# A minibinder on the helical face of a sigma-70 region 2 protein

The starting design was an 87-residue minibinder that laid its fifth helix, and the loop leading into it, across a mostly helical surface of its target, an RNA polymerase sigma-70 region 2 domain-containing protein from Bacilli.

Target sequence: MTDFEEVLQQFEPMISASIRTLNIYRDYEHFRQTGRIALWQAWQRFDPNKGNFTPYAYRSIRGAMLDELKKENHFSEQVIQMEDEILELTGGTDFIPKNGLSDELFTALLELSLPERQLLHWLFIDEFTQAECAARAGITVAGIKKRRERMLAKLRRKLENGRIG

Starting binder sequence: PTLEELAVRALRRMRPGLSEEEAREALKSSTGRELLQALAEEGSVEEAREALEEFLEAFEPEDFSSPTEVAFIAAFEVRQRRRERAQ

Here is the predicted structure of the unmutated complex.
Amino acid sequence: MTDFEEVLQQFEPMISASIRTLNIYRDYEHFRQTGRIALWQAWQRFDPNKGNFTPYAYRSIRGAMLDELKKENHFSEQVIQMEDEILELTGGTDFIPKNGLSDELFTALLELSLPERQLLHWLFIDEFTQAECAARAGITVAGIKKRRERMLAKLRRKLENGRIG
Amino acid sequence: PTLEELAVRALRRMRPGLSEEEAREALKSSTGRELLQALAEEGSVEEAREALEEFLEAFEPEDFSSPTEVAFIAAFEVRQRRRERAQ
Repeated sequence: MTDFEEVLQQFEPMISASIRTLNIYRDYEHFRQTGRIALWQAWQRFDPNKGNFTPYAYRSIRGAMLDELKKENHFSEQVIQMEDEILELTGGTDFIPKNGLSDELFTALLELSLPERQLLHWLFIDEFTQAECAARAGITVAGIKKRRERMLAKLRRKLENGRIG
Repeated sequence: PTLEELAVRALRRMRPGLSEEEAREALKSSTGRELLQALAEEGSVEEAREALEEFLEAFEPEDFSSPTEVAFIAAFEVRQRRRERAQ
């Protein structure tokens, strides 16, 4: 009990960093609690003979946050909320999807990294400025601009590649 | 090697497609500066190198999505190791 409170104090920065690197921008307390539970479970299960605790804890925390995103259907909701704006930016009006547009877009977005999907949500659903995105991501505004352009180019390629061939 | 050179090598090993110029640019970020500070807090360049090698042995490239993520977790690991040695 007391030992875990010390472990938690030491690893709180890692939990906070995992929220930032996964670009989780809402439900912060829920995801922080998810990370704390994962840390506690990692602490209870850790076998010192199998390696170092820090990478084990990091993988446990990150994995639990990713699982929680999937379990609560946050990604599916984000796709629905972003659909019209993404189609406009990717030039999808001449696009003929095989499975309906929302399904095609959802599949393409699953191939993005989680930080890239989070940036989409910040820009298109929350309407954060690129400066606000940069602050949340811990990089420069110029870095956010580059990330956005690379992300949109990736989406265009994936949506075009999957339709006609 | 300098601490910056050590950090560049570590970033490039965890992000193999990252150029030396891109790695140096990532080190100008707040998380990159935290990594350099964590390495500077070691007693010597050799101790900083050993700390980074332990980080590189413990993590895999697929654990990370960006060079700033690598920098943050490397800084955390270096400081956590130092804390454990002091105990």

Structures and outcomes alike were computed, with each verdict resting on a prediction and none on an assay.

On the binder's helix 5, Glu69 formed a salt bridge with target Arg62, Phe72 and Phe76 lay around target Met14, and Ile73 rested on target Tyr58. Further along, Glu77 met target Thr54, and Gln80 hydrogen-bonded to target Gln10. In the binder's loop, Phe59 and Phe64 also leaned on target Tyr58, while Asp63 and Ser65 engaged target Arg59 and Arg62, respectively.

Each variant was made from the best binder so far, called the incumbent, and compared with it. Edited positions always belong to the binder.

## Helix 5 against target Arg62 and Met14

Variant 1 combined Ala58 to Lys with Glu69 to Leu and was predicted to impair binding. The backbone of Ala58 had hydrogen-bonded to target Arg59. Glu69, besides its salt bridge, had hydrogen-bonded to target Tyr58 and rested against target Thr21. Leucine can make neither polar interaction, a plausible cost, but the variant could not be placed reliably and the lysine may have contributed.

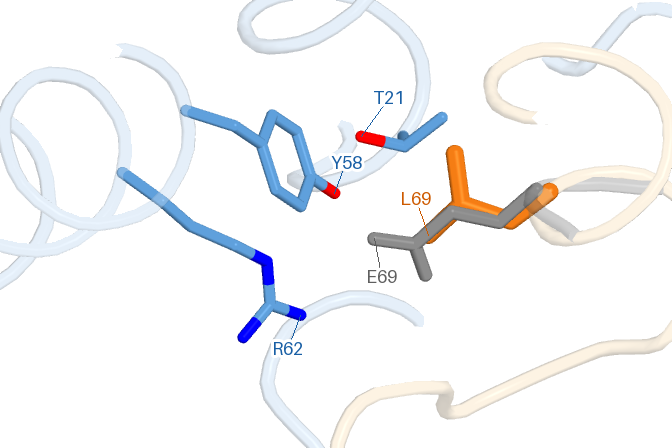
Glu69 to Leu is laid onto the incumbent's pose near target Thr21, Tyr58 and Arg62, with the old side chain gray, the new one orange and target residues blue. These views use one predicted model apiece and draw its polar contacts as dashes; the description keeps to bonds found in a majority of the models.

Variant 2, Glu69 to Tyr alone, was a poorer predicted binder. No dependable arrangement of the complex emerged. Tyrosine can hydrogen-bond, but it is bulky and neutral, so it was probably a poor substitute for a carboxylate facing target Arg62.

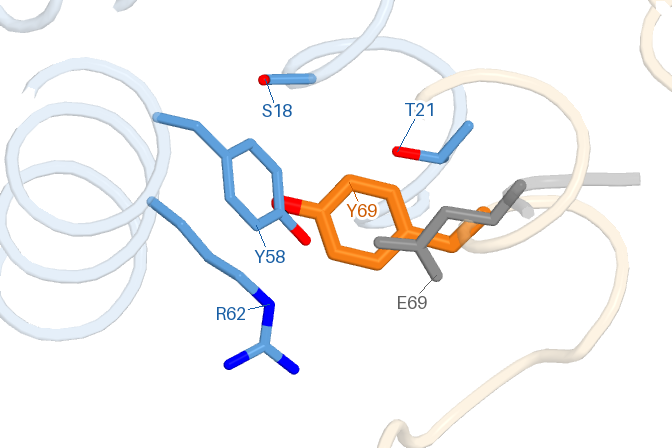
Glu69 to Tyr is shown with target Ser18, Thr21, Tyr58 and Arg62.

In variant 3, Phe76 to Leu had a negative predicted effect. The phenyl ring had nestled among target Gln10, Phe11, Met14 and Thr54, whereas the leucine's position was uncertain. Since leucine is also hydrophobic, the result suggested that this patch needed the size or flat shape of the ring.

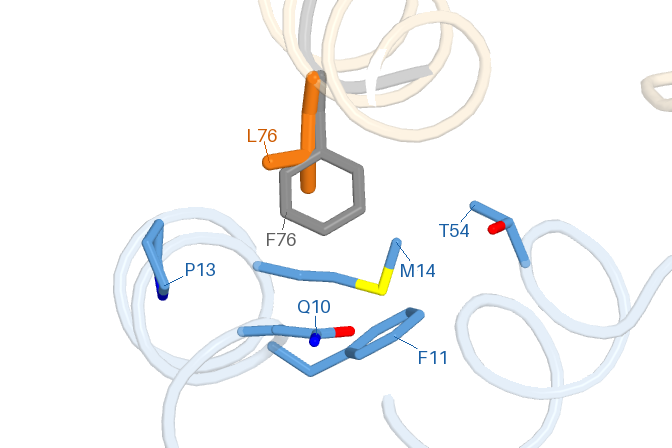
Phe76 to Leu is overlaid on the incumbent's pose among target Gln10, Phe11, Pro13, Met14 and Thr54.

Variant 4 carried Phe59 to Trp, Glu69 to Gln and Phe76 to Met, and was predicted to impair binding. Its contacts could not be read with confidence. The edits enlarged a ring that had fitted against target Pro55 and Tyr58, neutralized the partner of target Arg62, and replaced the ring beside target Met14 with a flexible chain. Any of these could have mattered.

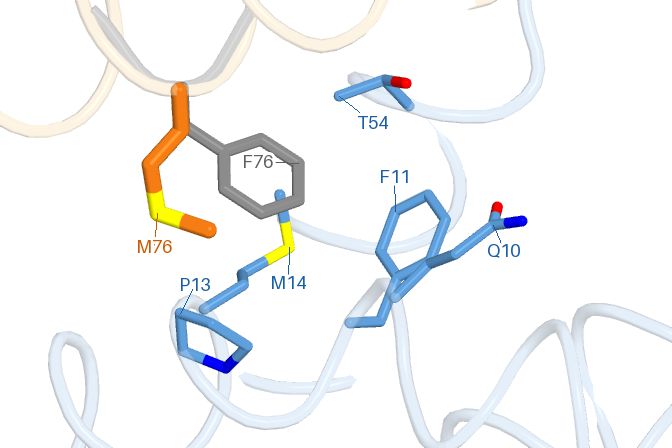
Phe76 to Met is placed on the incumbent's pose beside target Gln10, Phe11, Pro13, Met14 and Thr54.

## The edge near target Asn52 and Thr54

Variant 5, Glu54 to Gln, left predicted binding about the same. Neither side chain at this helix 4 position kept steady contact with the target, which probably explained why the charge mattered little. Elsewhere, binder Ala58 gained contact with target Asn52, and binder Glu69 lost its packing against target Thr21. The edit was not kept.

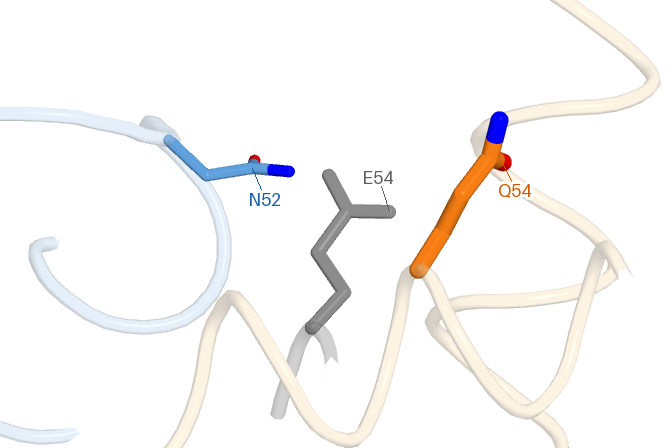
Glu54 to Gln is shown with target Asn52.

Variant 6, Glu77 to Phe, was predicted to improve binding greatly. Both residues lay against target Thr54, so a change of partner did not explain the gain. Phenylalanine may have covered the threonine's methyl group better, or spared the cost of partly burying an unpaired charge. This variant became the incumbent.

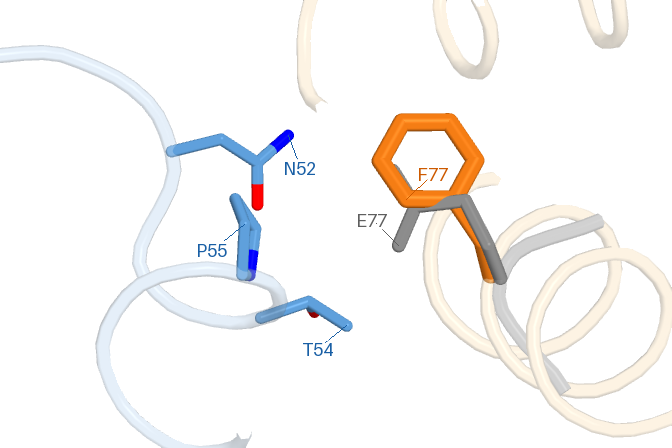
Glu77 to Phe appears beside target Asn52, Thr54 and Pro55.

## The contact face of helix 5

For variant 7, with Glu69 to Asp, Ile73 to Ala and Phe77 to Leu, the predicted effect was negative. Asp69 still touched target Thr21 but lacked the salt bridge to target Arg62 and the hydrogen bond to target Tyr58. Ala73 gave up the isoleucine's packing against target Met14 and Tyr58, while Leu77 stayed on target Thr54. Shorter side chains seemed to thin the interface, despite new packing of binder Ala58 on target Pro55 and binder Phe72 on target Met14.

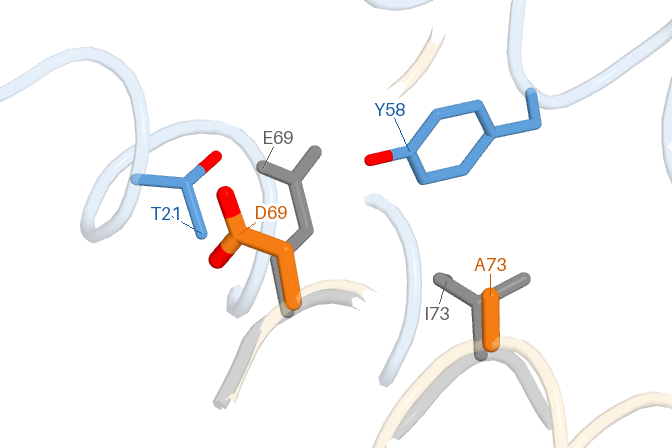
Glu69 to Asp and Ile73 to Ala are shown near target Thr21 and Tyr58, with the old binder laid onto the new pose.

Variant 8 joined Asp63 to Ser, Glu69 to Asn and Phe76 to Tyr, and was a far poorer predicted binder. It had no trustworthy placement. The acids that had paired with target Arg59 and Arg62 were both gone, and a hydroxyl was added to a ring that had occupied a largely nonpolar patch. These likely costs could not be separated.

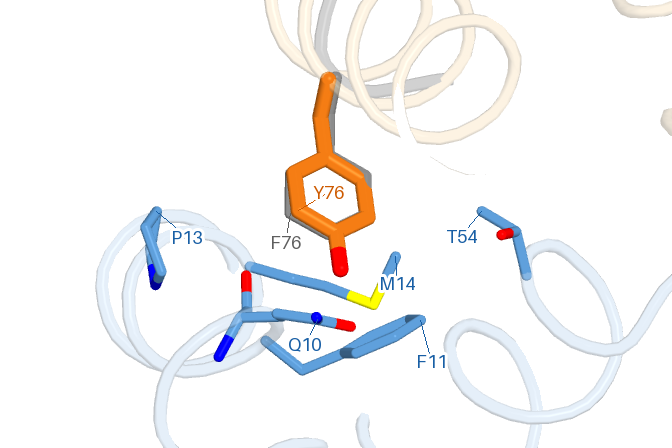
Phe76 to Tyr is superimposed on the incumbent's pose with target Gln10, Phe11, Pro13, Met14 and Thr54.

Variant 9 brought together Phe72 to Ala, Ile73 to Thr and Phe77 to Ser, and was a better predicted binder. Phe72 had pressed on target Pro13 and Ala17, whereas Ala72 only grazed target Ala17 and Thr21. Thr73 kept contact with target Tyr58 but not Met14, and Ser77 hardly reached target Thr54.

The binder also shifted. Its Asp63 gained a backbone hydrogen bond with target Tyr58, while its Glu69 lost the hydrogen bond to that tyrosine and settled against target Arg62. Removing bulk may have let the helix seat differently, though this comparison singled out no edit. All three were carried forward in the new incumbent.

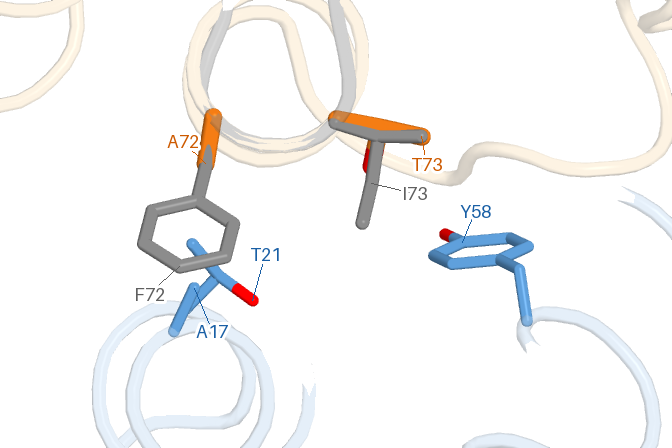
Phe72 to Ala and Ile73 to Thr appear near target Ala17, Thr21 and Tyr58, with the old binder overlaid on the new pose.

## Binder acids and target arginines

The predicted effect of variant 10, Glu60 to Asp, was neutral. Glu60 had only brushed target Arg59, and Asp60 formed a salt bridge with it, while binder Glu69 lost its packing on target Arg62. The changes may have offset each other, or the new bridge may have been worth little in competition with water. The incumbent stood.

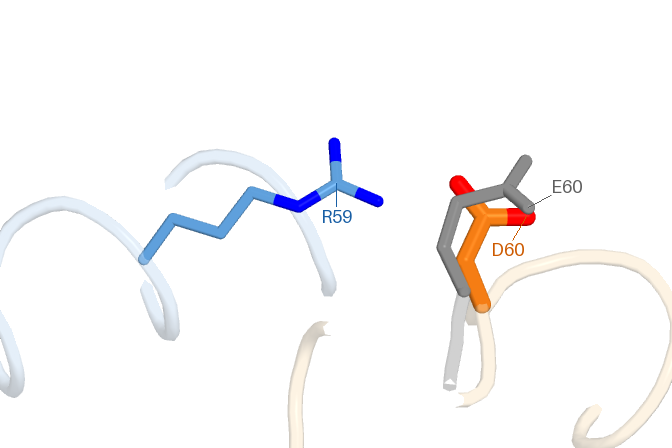
Glu60 to Asp is shown beside target Arg59.

Variant 11, with Arg15 to Ala, Asp63 to Asn and Glu69 to Val, was predicted to impair binding severely. How it would sit was unclear. Arg15 had made no lasting target contact, but Asp63 and Glu69 had paired with target Arg59 and Arg62, so losing those charges was the likelier cause.

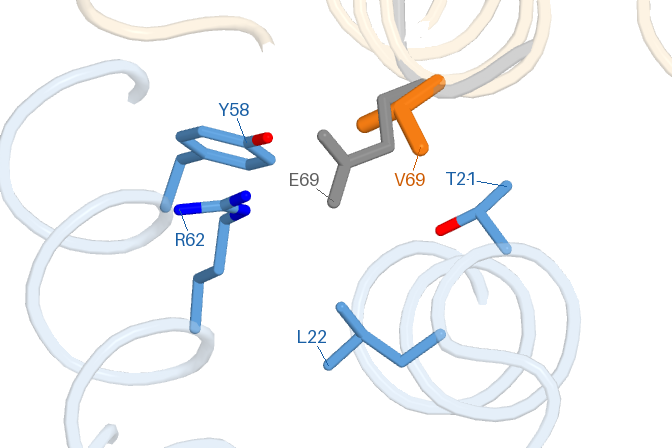
Glu69 to Val is laid onto the incumbent's pose near target Thr21, Leu22, Tyr58 and Arg62.

Glu34 to Gln, Glu69 to Val and Arg83 to His made variant 12 a far poorer predicted binder. Again the complex was too uncertain to interpret. Glu34, on helix 3, had formed a salt bridge with target Arg20, while Arg83 had only skimmed target Gln10. Sharing Val69 with the previous variant cast suspicion on that edit, although each variant also removed another paired acid.

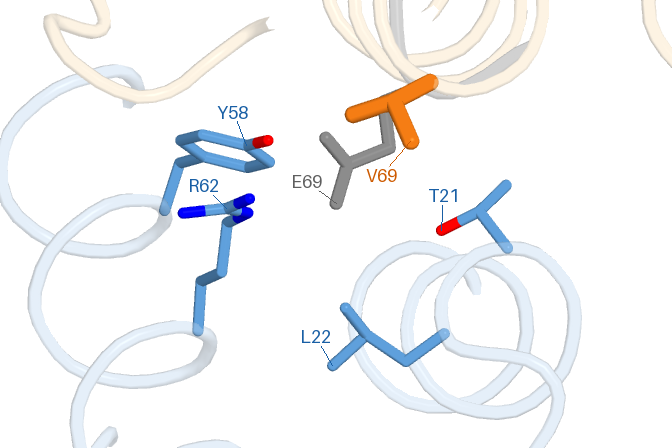
Glu69 to Val from this variant is overlaid on the incumbent's pose with target Thr21, Leu22, Tyr58 and Arg62.

## The loop and the flanking helices

Variant 13 paired Ala58 to Leu with Phe64 to Tyr, and the predicted effect was strongly negative. Ala58 had sat against target Pro55, whereas leucine met target Asn52. Tyr64 lost the phenylalanine's packing on target Tyr58 and made only glancing contact with target Arg62. Binder Glu69 regained its hydrogen bond to target Tyr58, but binder Phe76 lost touch with target Pro13. One or both larger side chains may have disturbed the fit around the loop.

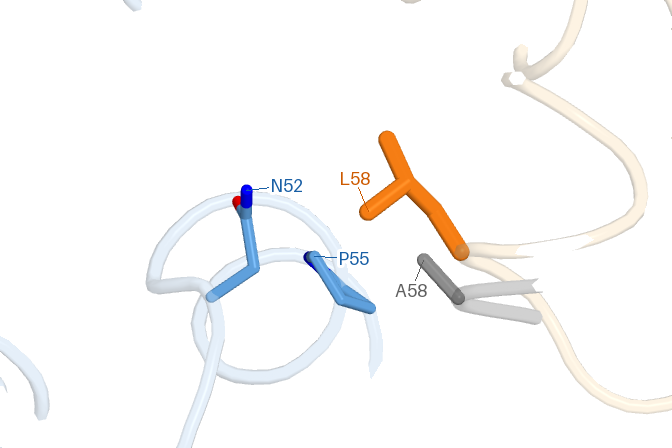
Ala58 to Leu is shown with target Asn52 and Pro55.

Variant 14 contained Glu22 to Arg, Glu34 to Val and Gln87 to Leu, and was predicted to impair binding greatly. Position 22 had no steady target contact in either form, and Leu87 lost only a faint approach to target Glu6 and Gln10. Val34 gave up the salt bridge to target Arg20, and binder Glu69 no longer packed against target Arg62. The lost bridge was a plausible cause, as was the binder's more positive charge opposite an arginine-rich surface.

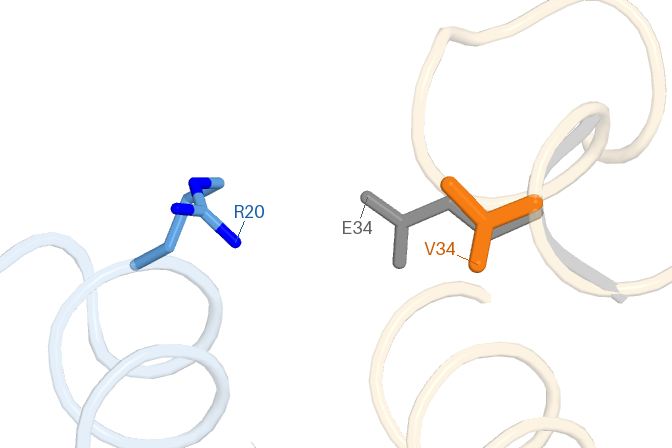
Glu34 to Val appears with target Arg20.

## Around target Met14 and Tyr58

With Asp63 to Ala and Phe76 to Asn, variant 15 was a much poorer predicted binder. No convincing pose was found. Alanine could not replace the aspartate's salt bridge to target Arg59, and small, polar asparagine seemed ill suited to the ring's place among target Gln10, Phe11, Pro13, Met14 and Thr54.

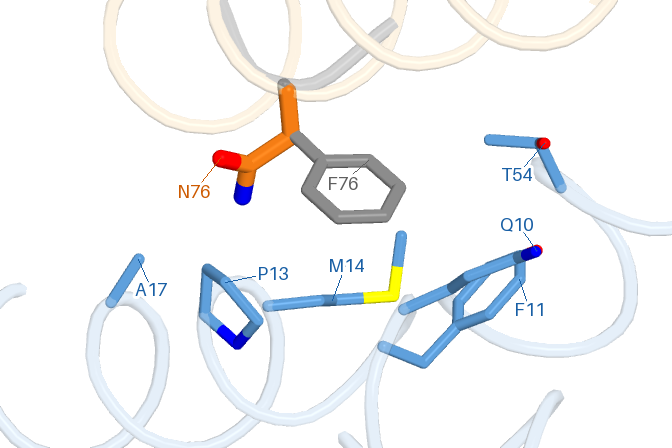
Phe76 to Asn is set on the incumbent's pose among target Gln10, Phe11, Pro13, Met14, Ala17 and Thr54.

Variant 16 combined Arg9 to Asn, Glu69 to Asp and Thr73 to Leu, with a strongly negative predicted effect. Position 9 made no steady target contact before or after. Asp69 kept the salt bridge to target Arg62, without the packing, and added a hydrogen bond to target Thr21. Leu73 reached target Met14 as well as Tyr58, while binder Phe76 lost contact with target Gln10. These modest changes did not explain so large a decline.

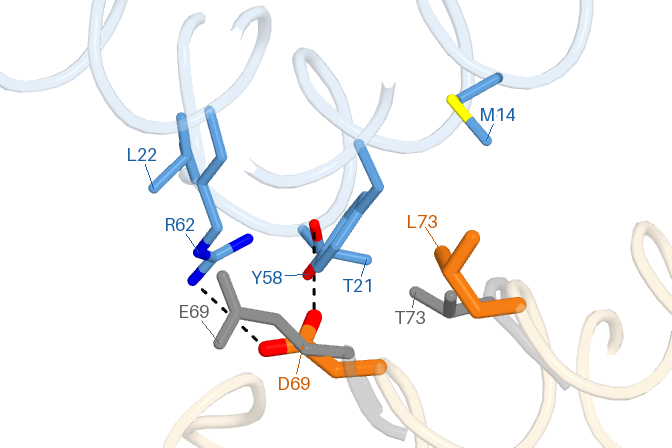
Glu69 to Asp and Thr73 to Leu are shown with target Met14, Thr21, Leu22, Tyr58 and Arg62.

In variant 17, Phe59 to Gln and Ser65 to Gln left predicted binding essentially unchanged. Phe59 had covered target Thr54, Pro55 and Tyr58, while Gln59 merely brushed target Asn52 and Pro55. Position 65 traded its hydrogen bond to target Arg62 for packing on target Arg59. The binder shifted, and its Asp63 let go of target Tyr58 and Arg59. In possible compensation, binder Ser30 and Glu34 came against target Thr21, with the serine hydrogen-bonding to its backbone. Neither edit was kept.

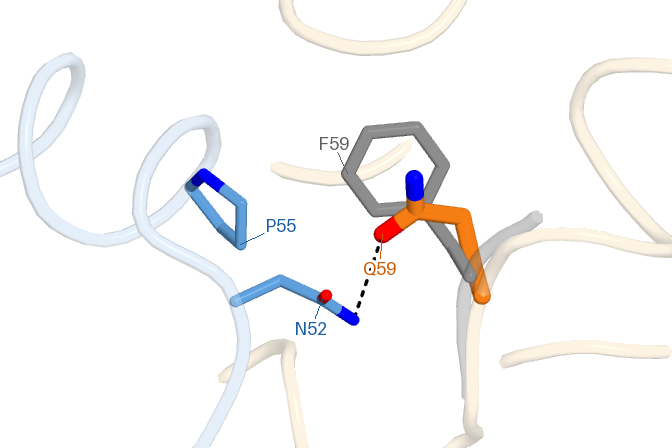
Phe59 to Gln appears near target Asn52 and Pro55, with the old binder laid onto the new pose.

Variant 18, Thr73 to Ile with Ser77 to Phe, was predicted to improve binding. Isoleucine kept the contact with target Tyr58 while offering a more hydrophobic surface, and phenylalanine lay against target Thr54, which serine had scarcely reached. Binder Glu69 gained packing and a hydrogen bond with target Tyr58, as binder Asp63 lost its backbone bond there. Fuller nonpolar coverage probably helped, and both edits were kept.

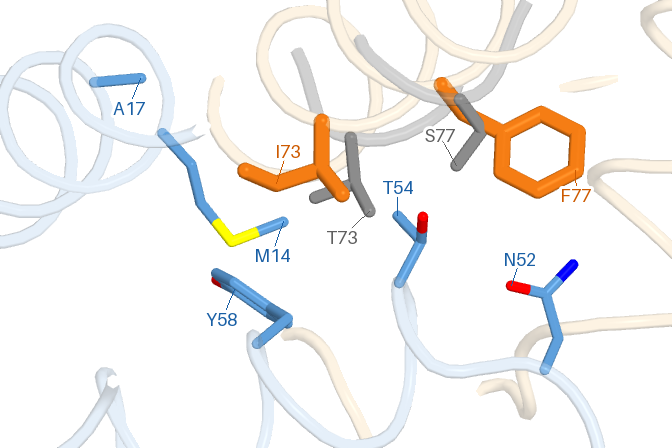
Thr73 to Ile and Ser77 to Phe are shown with target Met14, Ala17, Asn52, Thr54 and Tyr58.

## The whole interface

Variant 18 was the best design overall, a far better predicted binder than the start, with a confidently modelled interface.

Final binder sequence: PTLEELAVRALRRMRPGLSEEEAREALKSSTGRELLQALAEEGSVEEAREALEEFLEAFEPEDFSSPTEVAAIAAFFVRQRRRERAQ

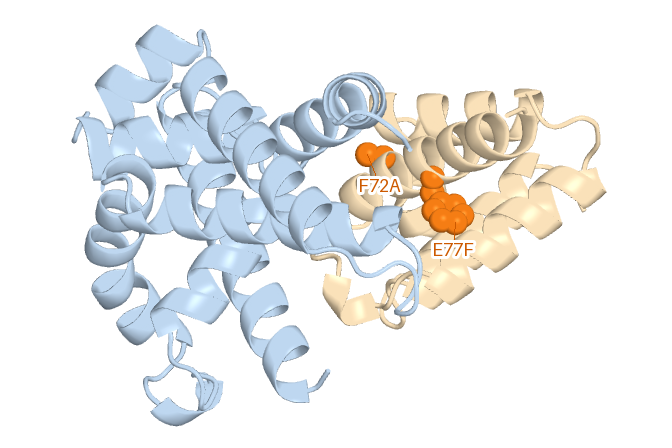
The final complex is shown with the target pale blue, the binder pale orange and the side chains that differ from the start as orange spheres.

Its net edits were Phe72 to Ala and Glu77 to Phe. Variant 6 had isolated the predicted benefit of Phe77. The final design differed from that variant only by Ala72 and ranked above it by way of variant 9, which suggested that the small residue was helpful in itself and that Thr73 and Ser77 had been passengers.

For this target, the predictions favored a helix presenting Phe76 to the patch around target Phe11 and Met14, Phe77 to target Thr54 and Ile73 to target Tyr58, with a small side chain at binder position 72. Around these, they favored acids facing the target's arginines: Glu69 for target Arg62 and, on evidence from combined edits only, Asp63 for target Arg59 and Glu34 for target Arg20. Binder Ala58 and Phe64 were better kept than enlarged together, whereas the edits tried at binder positions 54 and 60, and glutamines at 59 and 65 together, made little difference.

Above all, the predictions argued against replacing binder Glu69 or Phe76. Every variant that did so was a poorer predicted binder, pointing to a full-length acid at the first position and a plain phenyl ring at the second.